# Side-chain swaps in a nanobody designed against glutaredoxin

The target is glutaredoxin from Actinomycetes.

Target sequence: MNTSQSSEASLETGVRPSPSVTLLVTTGCQYCEDALAELSARADLGELELEVVFVESAYGRTLQTTHRPGMFPLVLLEGQRFSVGRLPRRKLDRTLARRAAR

Starting nanobody, numbered sequentially along the chain: QVQLQESGGGLVQPGGSLRLSCAASGFTLSKYQMYWVRQAPEKGLEWVSTITGRRGRTYYKDSVKGRFTVSRDNAKNTLYLQMNSLKPEDAAQYYCARNSSGSYSFFYRGQGTQVTVSS

Structure prediction before any mutation:
Amino acid sequence: MNTSQSSEASLETGVRPSPSVTLLVTTGCQYCEDALAELSARADLGELELEVVFVESAYGRTLQTTHRPGMFPLVLLEGQRFSVGRLPRRKLDRTLARRAAR
Amino acid sequence: QVQLQESGGGLVQPGGSLRLSCAASGFTLSKYQMYWVRQAPEKGLEWVSTITGRRGRTYYKDSVKGRFTVSRDNAKNTLYLQMNSLKPEDAAQYYCARNSSGSYSFFYRGQGTQVTVSS
């Protein structure tokens, strides 16, 4: 017995808040592009809310000064430093799984 | 199919204005963070402007802030970049872009539109 896949996506996003993720990037950065693709895919699935900030903006400079990442990209989870450089996918998986279990 | 098509480029004199358009198909433009980026000959890709999804917050590179305005028309599924007070350093191929949502390595962008500012 197969059911239609016509469920409304808004029900999933309206029940509990997804964690906020900020991705600080610069142009010409391969690790930034890789992180952007991965985090965008997860945001489309409703696992997180993604905001992408370029360091060339005023807000991006503020984030760089505040967190002083040694390299790009910088990932903030709920405003706290999560990673710099290559996105640690296993750490991200575990973090998201623990939050979902709550 | 996600597709983006830029238009509206051309030749202008310094101090002139242009409005670029980006027609989107295959997705609802207002649900995604959208970007304008540009590339001058033999230079890397440079970020210019961002408009965020639902809330429509805008961000600009410092050198264009106050001169460029990003906006969208949700009914036409179209993104715009109004460029005023154009300078020779603004001359470039301009692209609109969206984050990939389906494949790990994809950026979606169009073929671009050329902006030339007379010397």

All structures and outcomes below come from computational prediction, and none has been checked by experiment.

## Contacts along the target's helix and strand

The first mutant, S101Y+Y104P, is predicted to bind far worse than the starting design. In the binder's CDR3, Ser101 originally hydrogen-bonds to Asp44 on a target helix, while Tyr104 grazes target Ala37. The swaps add bulk at one position and restrict the backbone at the other, but the mutant cannot be placed reliably, and their effects cannot be separated.

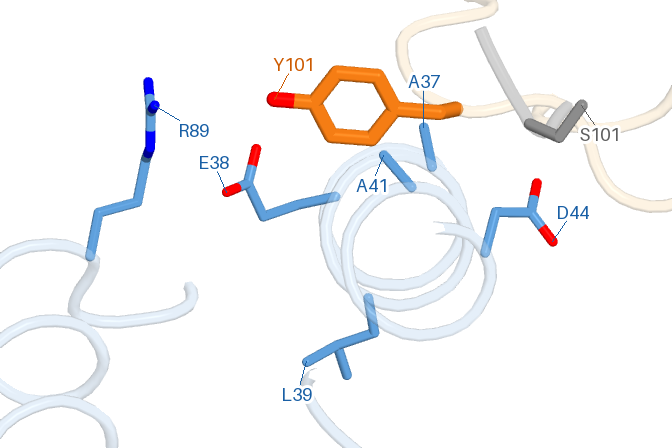
S101Y laid onto the earlier pose, with the old side chain gray, the new one orange and target residues, including Ala37, Ala41 and Asp44, blue. Throughout, dashed lines are the polar contacts of just the one model drawn; the text follows the consensus of the predictions, so the two can differ.

With Y59K+N99T, the modelled interaction gets much weaker. The binder's Tyr59, in CDR2, hydrogen-bonds to target Glu51, and its Asn99, in CDR3, rests on target Leu36 while hydrogen-bonding to Ser40. Lysine could in principle pair with glutamate, but no dependable pose emerges, perhaps because these contacts require a particular reach and geometry.

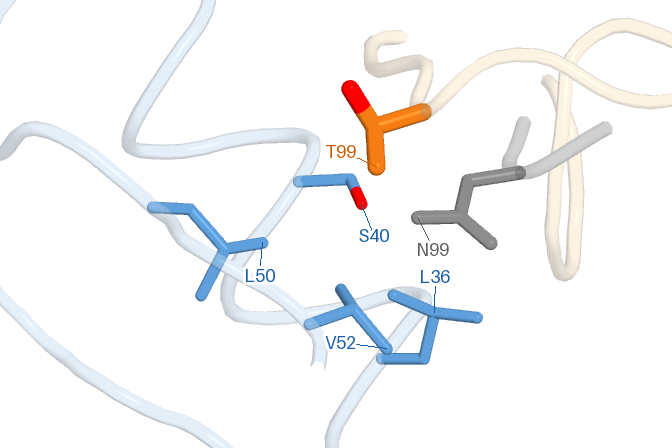
N99T beside target Leu36, Ser40, Leu50 and Val52.

R57F+F107Y is predicted to bind far worse, with no trustworthy placement. Phenylalanine cannot reproduce the salt bridge between CDR2's Arg57 and target Glu51. In CDR3, tyrosine adds a polar hydroxyl to a ring that lies against the target's hydrophobic Leu36. Either swap could be responsible.

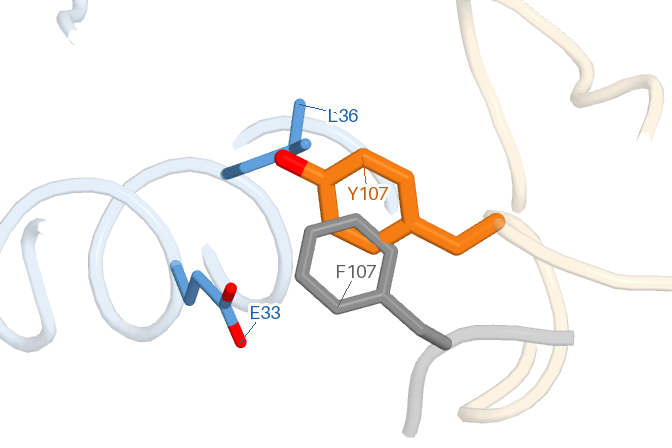
F107Y with target Glu33 and Leu36.

For Y35D+S105N, predicted binding is worse. Tyr35 in CDR1 covers Val52 and Phe54 on a target strand, whereas Ser105 in CDR3 only brushes target Ala37. The new contacts are uncertain, but a short, charged aspartate seems a poor partner for that nonpolar patch.

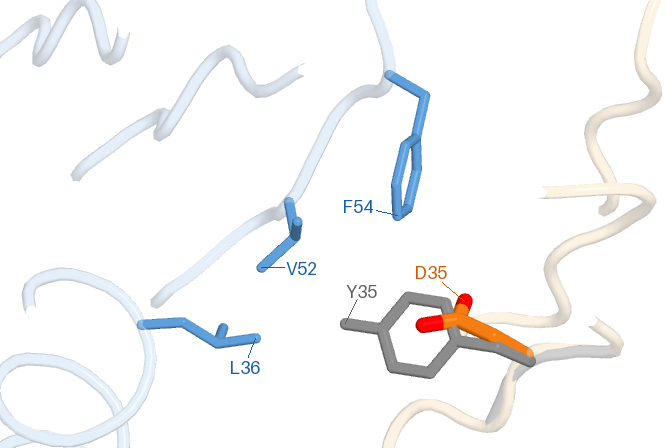
Y35D laid onto the earlier pose, near target Leu36, Val52 and Phe54.

## The edges of CDR2 and CDR3

R54K+S103G is predicted to bind better, and it replaces the start as the working design. Lys54 in CDR2 skims target Glu49, as the arginine does, and binder position 103 has no lasting contact in either form. The differences lie elsewhere: the binder's Thr52 and Tyr59 now pack against target Glu51, and its Phe106 takes over from Phe107 on target Leu36. Glycine's flexibility may let CDR3 settle differently, although neither swap is tested alone.

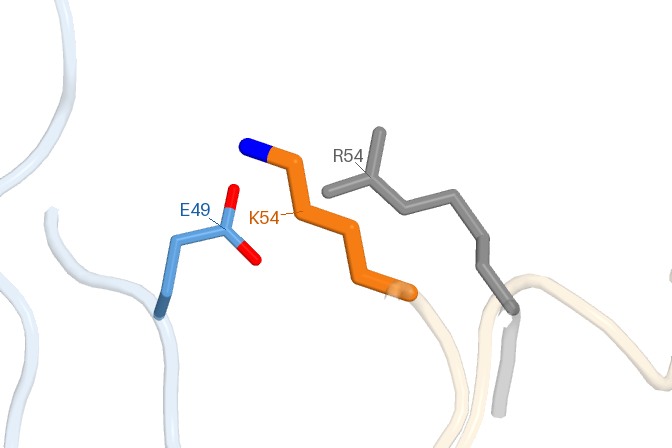
R54K next to target Glu49.

On this background, S101Y+Y104N makes the modelled interaction far weaker. Here the binder's Ser101 only grazes target Ala37 and Ala41, and its Tyr104 has no steady partner. The mutant lacks a reliable pose, and these sparse contacts do not explain the loss.

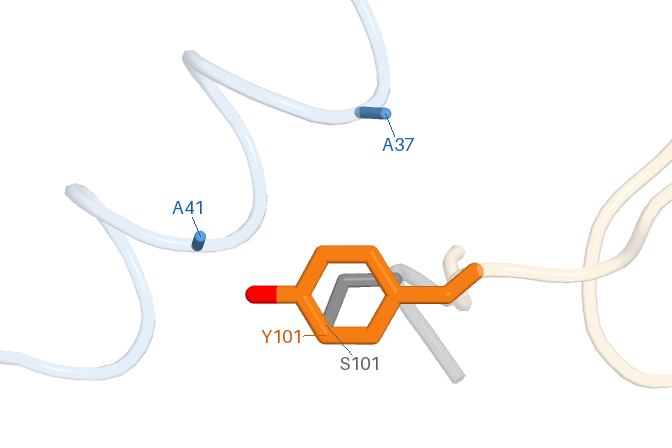
S101Y laid onto the earlier pose, beside target Ala37 and Ala41.

G102D+Y104N strengthens the modelled interaction, and both swaps join the working design. Neither CDR3 position holds the target steadily before or after, and the binder's Tyr59 even loses its packing against target Glu51. The contacts leave the gain unexplained, though an effect on loop shape is possible. Asn104, shared with the previous mutant, is evidently tolerated in this combination.

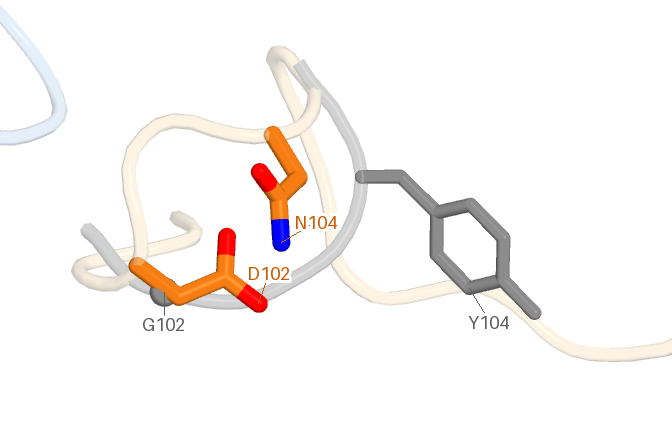
Y104N and G102D, with the old binder laid onto the new pose and no target residue near enough to draw.

G53A+S101G+G103S is predicted to bind far worse. In the working design, Ser101 now sits against target Ser40 and Ala41 and hydrogen-bonds to Asp44, and glycine removes its side chain. The binder's Gly53 has no stable contact and its Gly103 just reaches target Ala37, but replacing them may restrict their loops. With no credible pose, both explanations remain open.

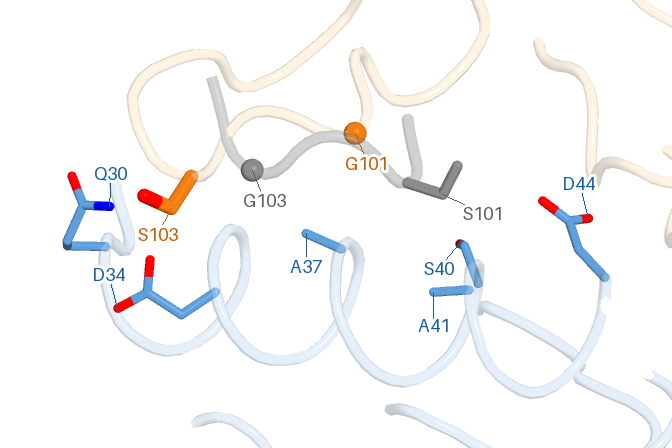
S101G and G103S among target residues including Ala37, Ser40, Ala41 and Asp44.

The modelled interaction also weakens sharply with Y32H+S100Y. Tyr32 in CDR1 lies at the fringe of target Asp44, and Ser100 in CDR3 lightly meets target Leu36, Ala37 and Ser40. A tyrosine at 100 might disturb the loop beside the helix, though the mutant's placement is too uncertain to show this.

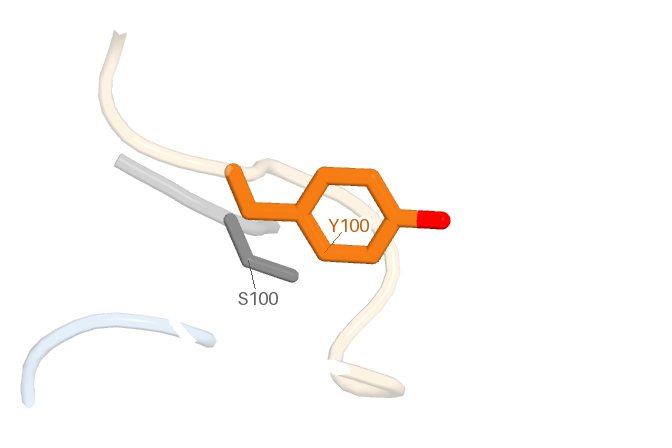
S100Y, with no target residue close enough to be drawn.

S100I+F106Y+F107M gives much worse predicted binding and no settled pose. Before the swaps, the binder's Phe106 lies against target Glu33 and Leu36, and its Phe107 brushes target Phe54. A branched side chain at 100, a hydroxyl at 106 and the loss of a ring at 107 could each upset the fit of CDR3.

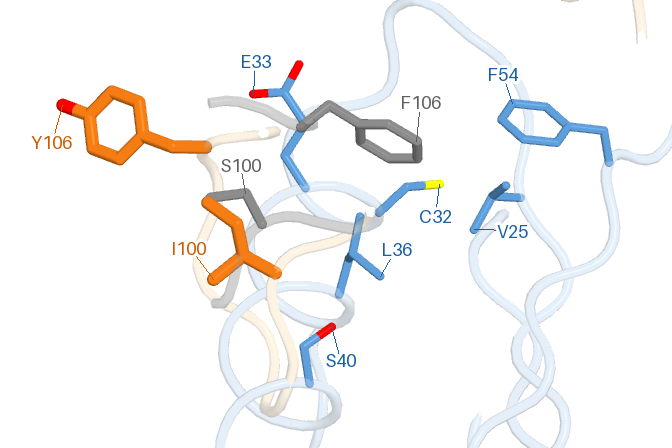
F106Y and S100I laid onto the earlier pose, near target residues including Glu33, Leu36, Ser40 and Phe54.

## CDR1 and the neighbouring loops

Q33D+Y59F+G103E is predicted to bind far worse. Gln33 in CDR1 rests on target Val52 and hydrogen-bonds to its backbone, while the binder's Tyr59 bonds to target Glu51 and leans on the target's own Tyr59. Aspartate is shorter than glutamine, and phenylalanine has no hydroxyl to offer. Asp33 and Glu103 also bring negative charge toward an acidic target surface. Any of these could matter, as the mutant cannot be positioned with confidence.

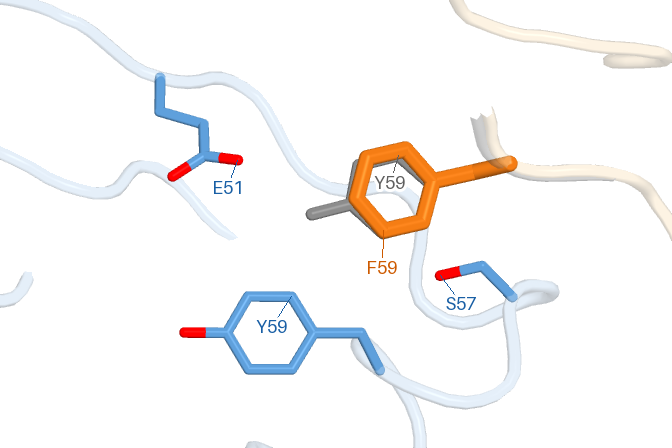
Y59F laid onto the earlier pose, with target Glu51, Ser57 and Tyr59.

Y32R+Q33Y leaves the modelled interaction much weaker and the pose unresolved. The binder's Tyr32 has only a marginal contact with target Asp44, so the likelier cost is Gln33. A rigid aromatic ring may be unable to copy its hydrogen bond to the backbone of target Val52.

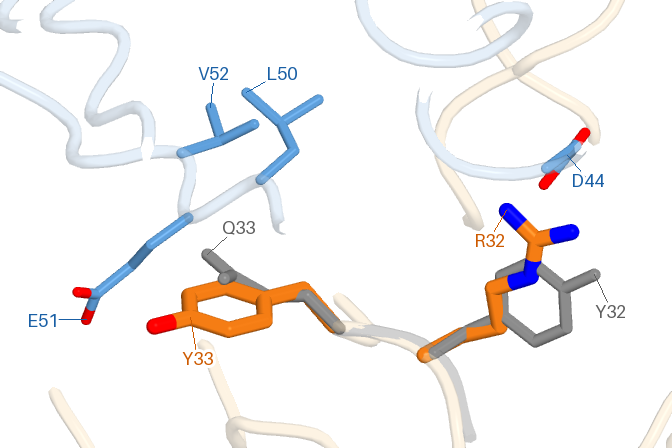
Q33Y and Y32R laid onto the earlier pose, beside target Asp44, Leu50, Glu51 and Val52.

With Y32R+G103H+F106L, predicted binding is essentially unchanged, and the working design stays as it is. Arg32 turns a glancing contact with target Asp44 into a salt bridge, His103 grazes target Ala37 and Glu38, and Leu106 keeps the packing against target Glu33 and Leu36. The salt bridge either adds little or is offset by the other swaps. That Arg32 is tolerated here also points toward Q33Y as the previous mutant's liability.

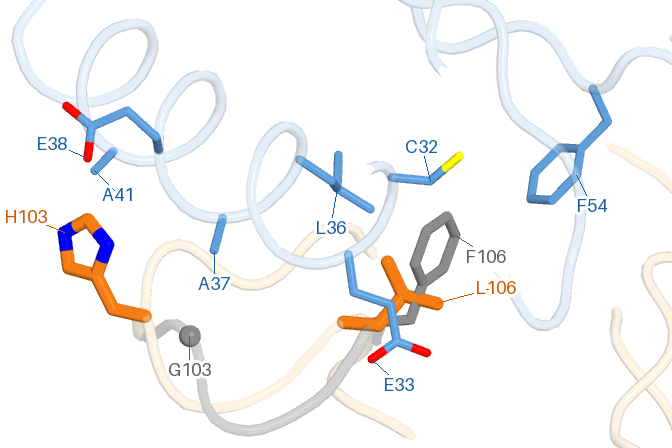
F106L and G103H with target residues including Glu33, Leu36, Ala37 and Glu38.

Y35L+K54N is predicted to bind far worse. The binder's Lys54 hardly reaches target Glu49, whereas its Tyr35 lies across target Val52 and Phe54. No reliable pose remains, as with aspartate at 35. This suggests that the patch needs a broad ring rather than hydrophobicity alone, although both mutants carry a second swap.

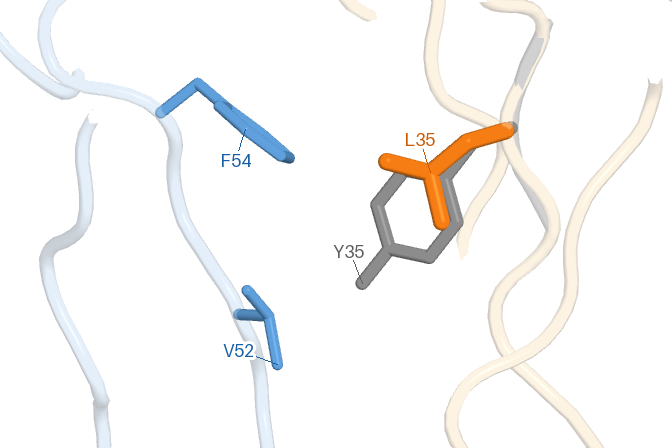
Y35L laid onto the earlier pose, against target Val52 and Phe54.

## CDR3 along the target helix

T28A+Y32T+S101Y makes the modelled interaction far stronger, and all three swaps enter the working design. Tyr101 keeps serine's contacts with target Ser40 and Ala41 and a hydrogen bond to Asp44, and it adds packing against Asp44. Its ring plausibly covers the small helix residues while the side chain remains able to hydrogen-bond. Elsewhere, the binder's Tyr59 regains its packing with target Glu51, and its Phe106 reaches target Val52.

In CDR1, position 28 has no steady contact before or after, and Thr32 gives up tyrosine's faint touch on target Asp44. Since S101Y also appears in two mutants predicted to bind far worse, its value seems to depend on context. A smaller residue at 32 may leave room for it, but no mutant isolates that effect.

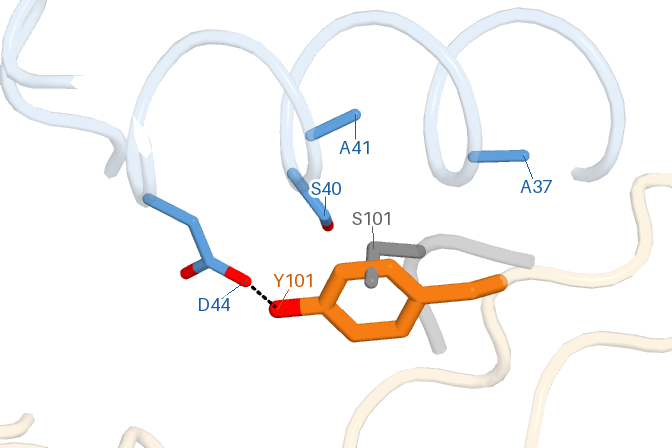
S101Y with target Ala37, Ser40, Ala41 and Asp44.

N99L+F106L is predicted to bind far worse, and its pose is uncertain. Leucine cannot supply the side-chain hydrogen bonding that Asn99 offers target Ser40, even if it suits nearby Leu36. The binder's Phe106 by now nestles among target Val25, Cys32, Glu33, Leu36, Val52 and Phe54. The earlier tolerance of Leu106 casts suspicion on N99L, although the ring may matter more in this fuller arrangement.

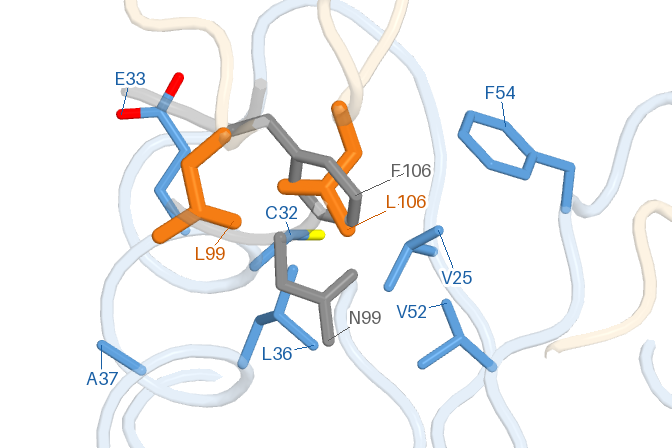
F106L and N99L among target residues including Val25, Leu36, Val52 and Phe54.

## The interface as a whole

The best design carries T28A+Y32T+R54K+S101Y+G102D+S103G+Y104N and is predicted to bind far better than the start.

Final sequence: QVQLQESGGGLVQPGGSLRLSCAASGFALSKTQMYWVRQAPEKGLEWVSTITGKRGRTYYKDSVKGRFTVSRDNAKNTLYLQMNSLKPEDAAQYYCARNSYDGNSFFYRGQGTQVTVSS

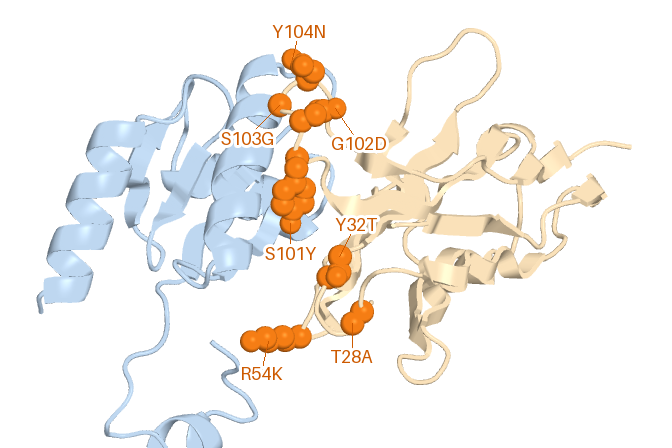
The final complex, with the target pale blue, the binder pale orange and side chains that differ from the start as orange spheres.

The predictions favor aromatic cover for the target's hydrophobic patch around Leu36, Val52 and Phe54. The binder's Phe106 spans all three, and its Tyr35, Phe107 and framework Trp47 gather on target Phe54. Around this patch they favor polar side chains of suitable reach: binder Gln33 for the backbone of target Val52, Asn99 for target Ser40, Tyr59 for target Glu51 and framework Asp62 for a salt bridge with target Arg61. Tyrosine at binder position 101 suits the helix near Asp44, at least alongside Ala28, Thr32 and the altered CDR3.

The predictions disfavor mutants that replace the binder's Gln33, Tyr35, Tyr59 or Asn99, or enlarge its Ser100, although every such swap comes with others. The modelled gains arise when these residues stay in place and the loop positions around them change.